The starting design is an antibody Fv against ExbD, a biopolymer transporter protein from Gammaproteobacteria.

Target: PATPQPRPEKPIFLSVKTDKSLYLGEEKVAREQIGQVLDARTKGKKDTTIFFQADKGVDYGDLMDVMNTLRGAGYLKVGLVGLETVGKK

Starting design: VH: QVQLVQSGAEVKKPGSSVKVSCKASGGSSNILDFGWVRQAPGQGLEWVGSVLHLFRTTNYARKFQGRVTITADKSSNIAYMELTSLRFEDTAVYYCARLLVLLDLEEMDVLYFTMHVWGQGTTVTVSS VL: QSALTQPPSASGSPGQSVTISCTGTYNDIGEYDFVSWYQQHAGKVPKLMIFEVNERNSGVPDRFSGSKSGNTASLTVSGLQAEDEADYYCSSSTPEDNKQVFGGGTKLTVL

In silico complex, binder last:
């Protein structure tokens, strides 16, 4: 039987903190720079799924603002994750 | 870590209704999408339905359509599943689960969801 | 509405690899990467192992892997250990209506 190929890269997590700050992994990122930073991290692969996390207290409007920013940067696949890091080792 | 704590076991008669609660506690998140899955004794997993909080939509498996209502209360962080017109074959363990939801932002539509974190289950027994 | 087909049982000796299949239709499995795998030990709650065909959930050992070919998704457990003895379920989304279907489950026995 065929051996499955493991994924070579760790998933990319975008986190919104209670104070509305944004993190890509452990790196704090200004909202205006999200697209640039993501393009570097994905090497321009726009079909990469971005996993999105939000702290308790982040309101709906802030969630939608971040999603619209991802959409504007061309990252159209988003995984909504409650609290725990998906695929983190 | 998020914990999902469900209400206690229920014994019900045919034709009656049951409402099972599922409280999410611990952890920190404002994304509270829930699903319900049941498992009859000695049988496999069966999806009952899900509520997708962001889209304010609810989807039910066809076999339960018309008999099940799934709701969630954001302020208390409690999800509910109510099943009416109970039959003997509804005897099962009913699990709630927190969802992981994959979205297509072009369409603002749900592509996929999966049962990420599971509650402990609530046994519902339908007997006369 | 289609059901996903799994073998009812599978077995292997410690250290071996075992593959569990999950067959659906083009719309269930072939067209999209919307497959998850769950593990359930006897008397315990199910646990998500794999999602999106081949993404491991947090804390899942890398000896668990997923793949798909055509209309069949597969879960492979390599380096089989006694604790892997459990029931395994696949699931997929039904693309037209945002619904879930589960396979019938596979009982994995470690010999």
């Amino acid at each position: 039987p065929a051996t499955p190929q493991p994924r070579p890269e760790k998933p990319i997590f975008l986190s919104v903190k209670t104070d509305k700050s944004l993190y890509l992994g452990e790196e704090k990122v200004a909202r205006e720079q999200i697209g640039q930073v993501l393009d570097a991290r994905t090497k321009g692969k726009k079909d990469t799924t971005i996993f999105f996390q939000a702290d308790k207290g982040v309101d709906y409007g802030d969630l939608m603002d971040v999603m619209n920013t991802l959409r504007g940067a061309g990252y159209l696949k988003v995984g909504l994750v409650g609290l725990e890091t998906v695929g983190k080792k | 870590q998020v914990q999902l704590v469900q209400s206690g076991a229920e014994v019900k008669k045919p034709g009656s209704s049951v409402k099972v609660s599922c409280k999410a506690s611990g952890g920190s998140s404002n994304i509270l999408d829930f699903g319900w899955v049941r498992q009859a004794p000695g049988q496999g997993l069966e999806w009952v339905g899900s509520v997708l909080h962001l889209f304010r939509t609810t989807n039910y498996a066809r076999k339960f359509q018309g008999r099940v209502t799934i709701t969630a209360d954001k302020s208390s962080n409690i999800a509910y599943m109510e099943l009416t017109s109970l039959r003997f074959e509804d005897t099962a363990v009913y699990y709630c689960a927190r969802l992981l939801v994959l979205l297509d932002l072009e369409e603002m539509d749900v592509l996929y969801f999966t049962m990420h974190v599971w509650g402990q289950g609530t046994t519902v027994t339908v007997s006369s | 509405q289609s059901a996903l087909t799994q073998p009812p049982s599978a077995s292997g000796s410690p250290g071996q690899s075992v593959t569990i299949s999950c067959t659906g239709t083009y719309n269930d499995i072939g067209e999209y990467d919307f497959v998850s795998w769950y593990q359930q030990h006897a008397g315990k709650v199910p646990k998500l192992m794999i999602f999106e065909v081949n993404e491991r959930n947090s804390g899942v050992p890398d000896r668990f892997s997923g793949s798909k070919s055509g209309n069949t998704a597969s879960l492979t457990v390599s380096g089989l250990q006694a604790e892997d003895e459990a029931d395994y379920y696949c699931s997929s989304s039904t693309p037209e209506d945002n619904k879930q279907v589960f396979g019938g489950g596979t009982k994995l026995t470690v010999l």

Numbering runs sequentially along each chain. Antibody residues are marked HC (heavy chain) or LC (light chain), and unmarked residues belong to the target. Every structure here, and every gain, loss or tie, is estimated by computation rather than measured.

CDR-H3 lies along the target strand K77 to L80, with backbone hydrogen bonds from HC V101 to L80, HC L103 to V78 and HC L105 to the adjoining L76. HC L105 also packs against helix residues M67 and R71. CDR-H1 touches V58, L80, G82 and L83, and HC L54 rests on Y60. LC F51 meets target F51, while LC E52 and LC E55 form salt bridges with K77 and R7. Each round is compared with the baseline, the best design so far.

Round 1. What does LC N54->S do in CDR-L2?

Result: The design ranks about the same, and the baseline stays. The asparagine packs against R7, whereas the shorter serine has no steady partner. That contact appears dispensable.

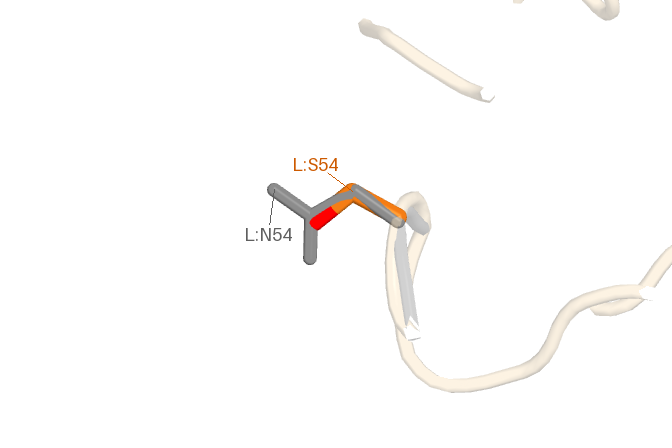
LC N54->S, with the old binder overlaid on the new pose and no target residue near enough to draw; close-ups show old side chains gray, new ones orange and target residues blue. Here and below, any dashes link polar atoms that lie close in one sampled model; the text counts only contacts that most of the models share.

Round 2. What follows from HC I31->F together with HC L103->W?

Result: The design is a far poorer predicted binder and is dropped. Both original residues pack against L80, and HC L103 also pairs with the V78 backbone. With the aromatic replacements, no reliable pose emerges. Crowding around L80 is plausible, but neither substitution can be singled out.

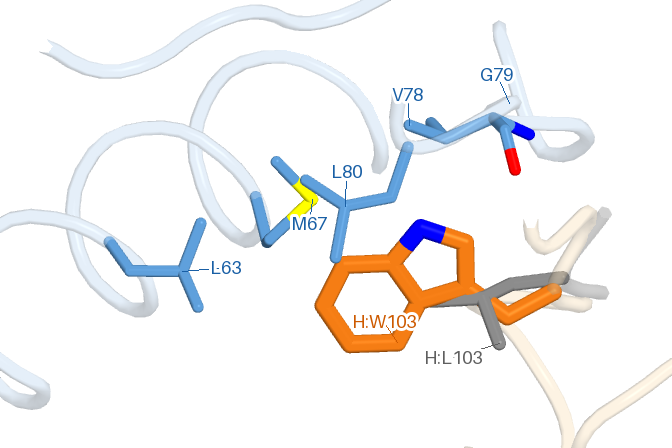
HC L103->W with target L63, M67, V78, G79 and L80.

Round 3. How does LC S58->N fare in CDR-L2?

Result: Predicted binding is essentially unchanged, so the baseline stands. Either residue only grazes T85. Contacts appear elsewhere, including a salt bridge from LC D62 to R7, without improving the ranking.

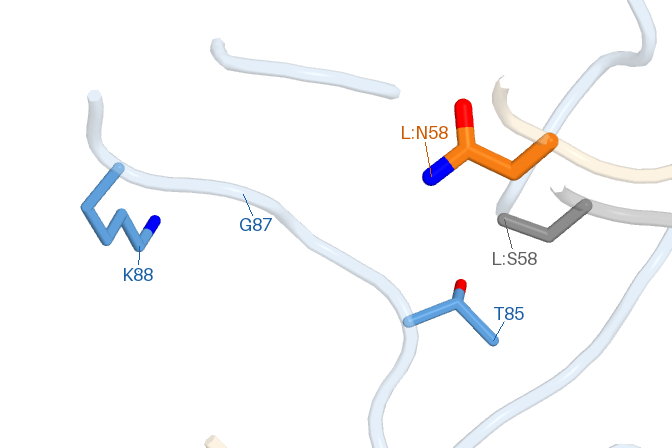
LC S58->N with target T85, G87 and K88.

Round 4. What happens with HC V101->N in CDR-H3?

Result: The design is far less likely to bind, by the model, and is set aside. Valine pairs with the L80 backbone, but with asparagine the complex cannot be placed with confidence. Beta-branched valine favors an extended strand, so it may hold the backbone in shape for that bond.

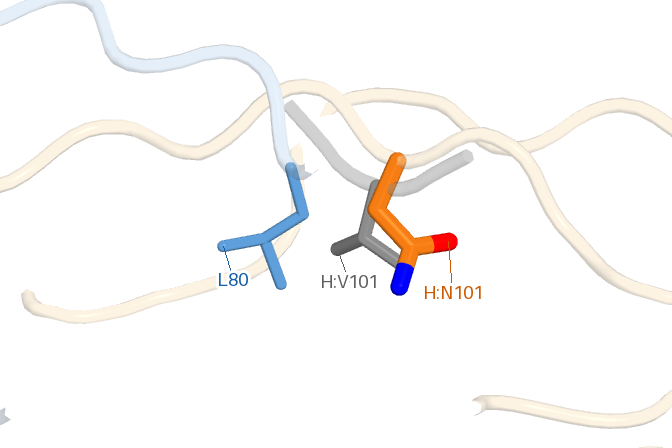
HC V101->N with target L80.

Round 5. What is the effect of HC S28->R in CDR-H1?

Result: It ranks lower and is not kept. Serine sits lightly against A54, D55, K56 and L83, while arginine leaves the pose uncertain. A long, positive side chain may fit poorly beside K56, despite the nearby acidic D55.

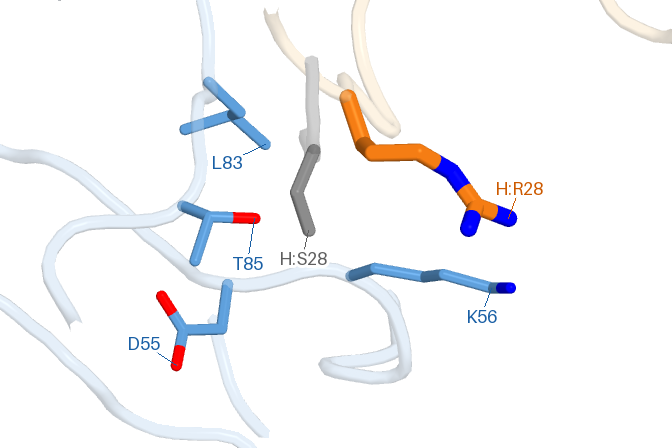
HC S28->R with target D55, K56, L83 and T85.

Round 6. What comes of HC M108->P in CDR-H3?

Result: The two designs rank about level, and methionine stays. It only brushes M64, and proline makes no lasting contact. The loop seems to tolerate a more rigid residue here.

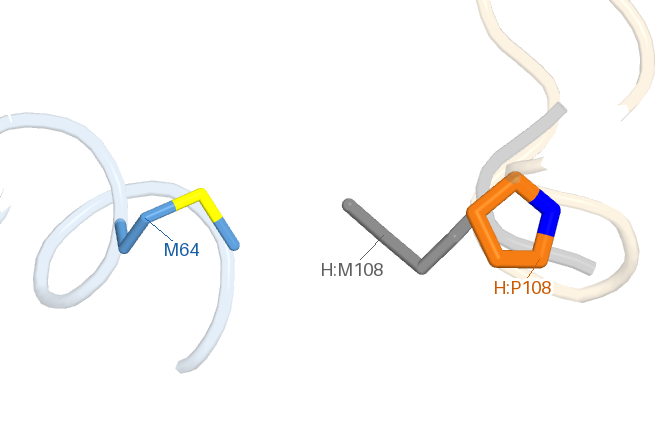
HC M108->P with target M64.

Round 7. What does HC L103->V do on its own?

Result: The design is predicted to bind more tightly and becomes the baseline. Valine keeps the V78 backbone bond and the L80 packing, and adds packing against V78. Nearby, HC L102 now meets K77, while HC R98 reaches L83 and HC N30 bonds to the A54 backbone. A compact, strand-favoring side chain probably lets the loop settle closer.

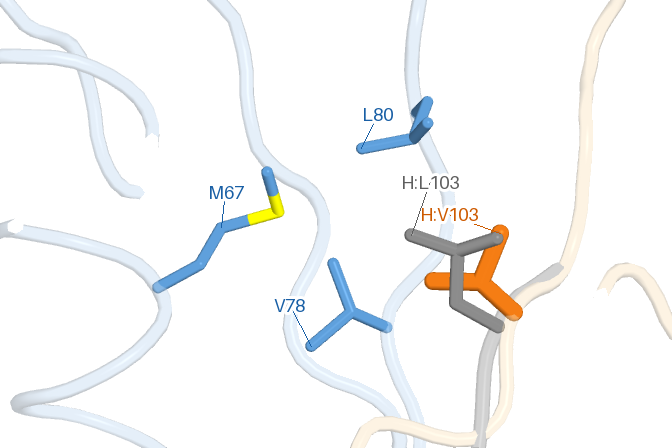
HC L103->V with target M67, V78 and L80.

Round 8. How does the neighboring HC L102->W fare?

Result: This is a poorer predicted binder, so leucine stays. Tryptophan trades the K77 contact for F51 and G79. HC R98 loses G82 and L83, though HC S28 and HC H116 gain contacts. The large ring may disturb how the loop lies along the strand.

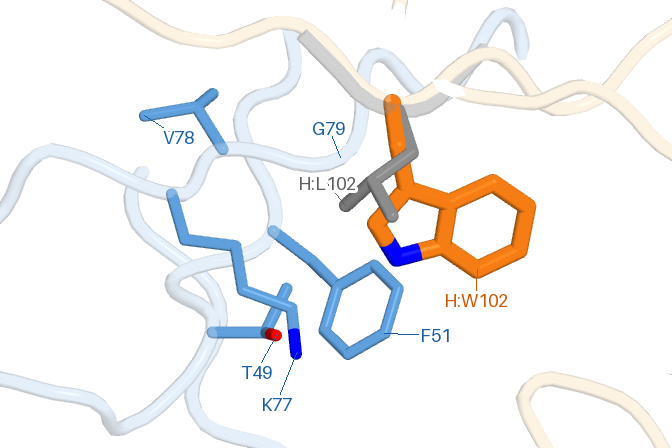
HC L102->W with target T49, F51, K77, V78 and G79.

Round 9. What happens when HC L102->I is combined with HC H116->L?

Result: The pair ranks higher, and both substitutions enter the baseline. Isoleucine keeps the K77 packing. Histidine packs against V86, whereas its replacement only skims V81 and L83, and HC V117 loses L83. These contacts do not explain the gain. Isoleucine's preference for strands could help, but neither substitution is tested alone.

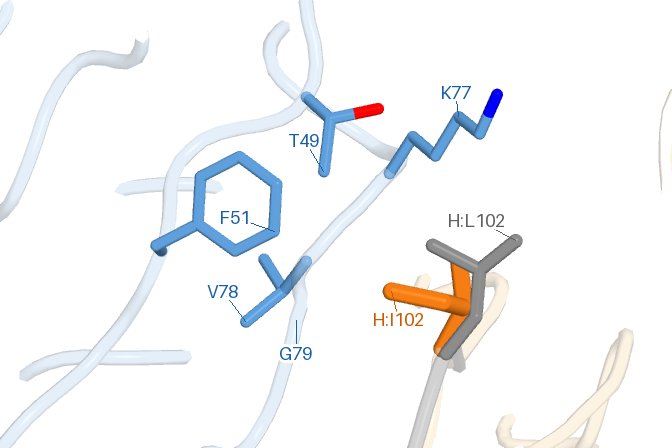
HC L102->I with target T49, F51, K77, V78 and G79.

Round 10. What follows from HC L54->Y with HC V101->Y?

Result: The design is predicted to bind far more weakly and is discarded. HC Y54 scarcely reaches Y60, where leucine packs. HC Y101 keeps the L80 backbone bond and adds packing there, but the pose shifts, separating HC L100 from G79 and HC I102 from K77. The rings may be too bulky, although their individual effects are unknown.

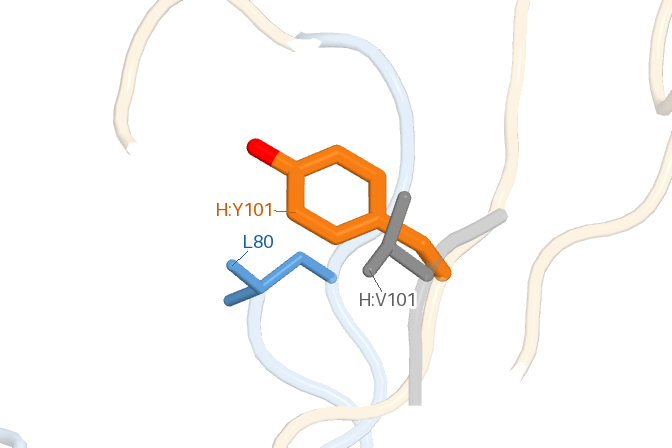
HC V101->Y with target L80.

Round 11. What is the effect of HC N30->A in CDR-H1?

Result: It is a far better predicted binder and becomes the baseline. Asparagine's hydrogen bond to the V58 backbone goes. Alanine packs against A54, K56 and V58 and makes the backbone bond to A54 seen in round 7. HC I31 gains G82, HC L54 gains M67, and the HC S75 backbone bonds to K56. A methyl group apparently allows a closer fit that outweighs the lost polar contact.

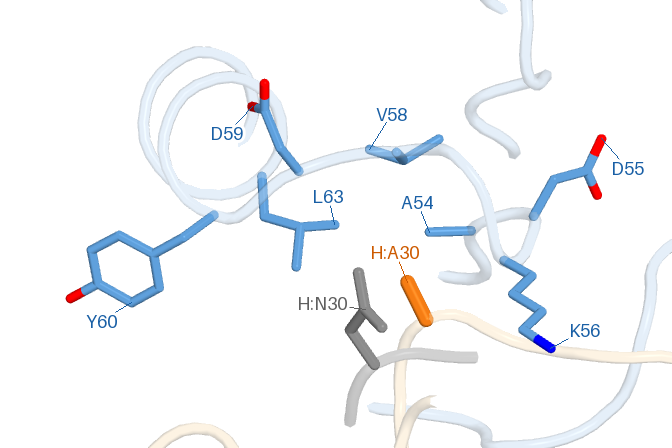
HC N30->A with target A54, D55, K56, V58, D59, Y60 and L63.

Round 12. What comes of HC L54->M together with HC E106->G?

Result: The ranking hardly moves, and neither is adopted. Methionine keeps Y60 and M67 and adds L63. Glycine gives up glutamate's packing on L76 but makes a backbone hydrogen bond to R71. Both may be neutral, or their effects may cancel.

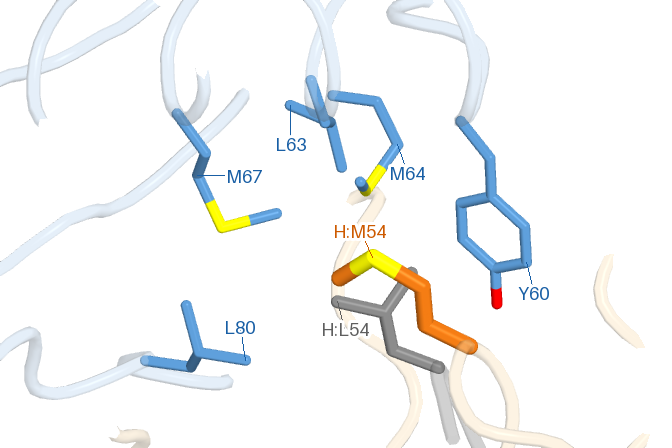
HC L54->M with target Y60, L63, M64, M67 and L80.

Round 13. How does HC V103->W fare?

Result: By the model it is less likely to bind, so valine remains. Tryptophan preserves the V78 backbone bond and L80 packing and reaches M64 and M67. However, it stops packing against V78, and HC L54 loses M67. With valine ahead of both leucine and tryptophan, this site seems to reward compactness over reach.

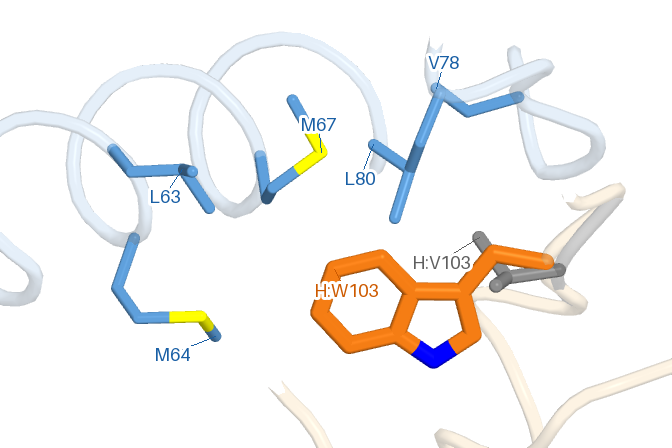
HC V103->W with target L63, M64, M67, V78 and L80.

Round 14. What does HC L99->G do in CDR-H3?

Result: The design ranks lower and is not carried forward. Both residues merely graze the stretch from L80 to G82, yet the pose moves. HC S28 leaves K56 for G82, and HC S29 loses A54 and G82. Leucine may brace the binder's own loops in a way that flexible glycine cannot.

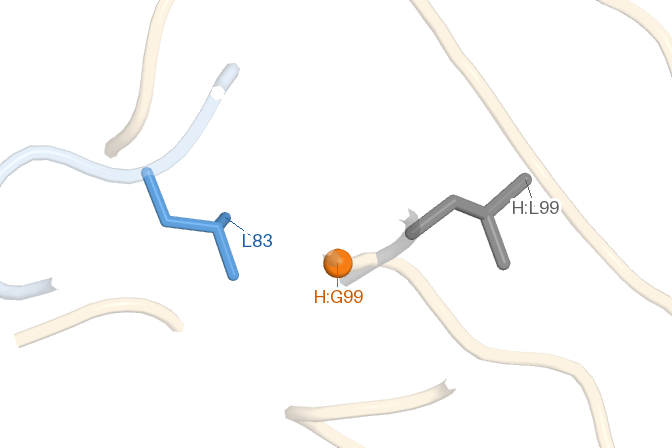
HC L99->G with target L83.

Round 15. What happens with LC R56->K in CDR-L2?

Result: The prediction is much the same, and the baseline holds. Neither residue touches the target consistently, and the positive charge is conserved.

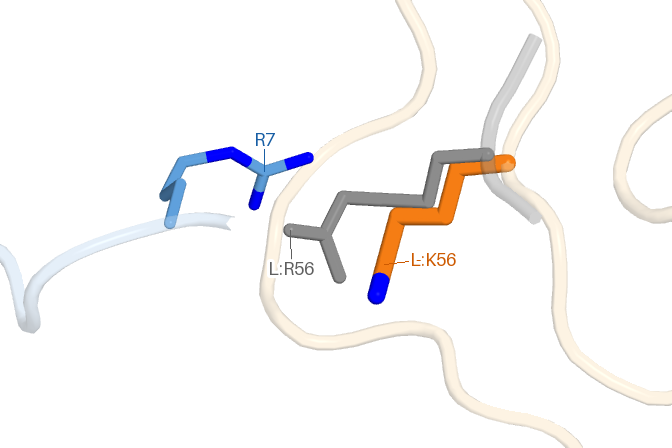
LC R56->K with target R7.

Round 16. What is the effect of LC E52->K in the same loop?

Result: Predicted binding is weaker, so glutamate stays. The salt bridge to K77 gives way to a hydrogen bond with T49, and HC I102 also loses K77. Repulsion between the lysines is a likely cause.

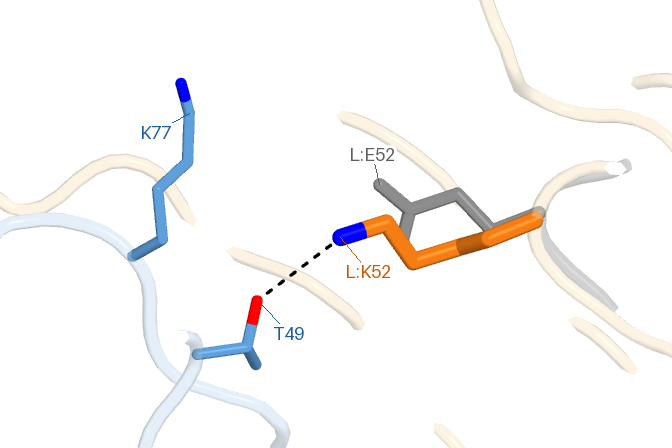
LC E52->K with target T49 and K77.

The best design overall is the one from round 11, carrying HC N30->A, HC L102->I, HC L103->V and HC H116->L. It ranks far higher than the start, and its interface is predicted with confidence.

Final design: VH: QVQLVQSGAEVKKPGSSVKVSCKASGGSSAILDFGWVRQAPGQGLEWVGSVLHLFRTTNYARKFQGRVTITADKSSNIAYMELTSLRFEDTAVYYCARLLVIVDLEEMDVLYFTMLVWGQGTTVTVSS VL: QSALTQPPSASGSPGQSVTISCTGTYNDIGEYDFVSWYQQHAGKVPKLMIFEVNERNSGVPDRFSGSKSGNTASLTVSGLQAEDEADYYCSSSTPEDNKQVFGGGTKLTVL

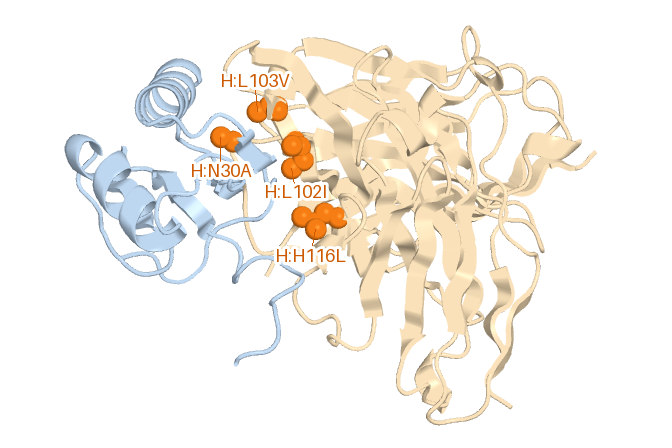
The whole final complex, with the target pale blue, the binder pale orange and side chains that differ from the start as orange spheres.

The predictions favor a binder that pairs its backbone with the target from L76 to L80, using compact, beta-branched side chains: HC V101, HC V103 and possibly HC I102. HC L105 and HC L54 cover the helix around M67, and HC I31 packs against F52 and L80 to G82, though their side-chain needs are not tested in isolation. The surface at A54, K56 and V58 suits small residues, above all HC A30, and K77 suits an acidic partner at LC 52. LC 54, LC 56, LC 58 and HC 108 tolerate the substitutions tried. The predictions argue against large aromatics along the paired strand, asparagine at HC 101, arginine at HC 28, glycine at HC 99 and a positive charge facing K77.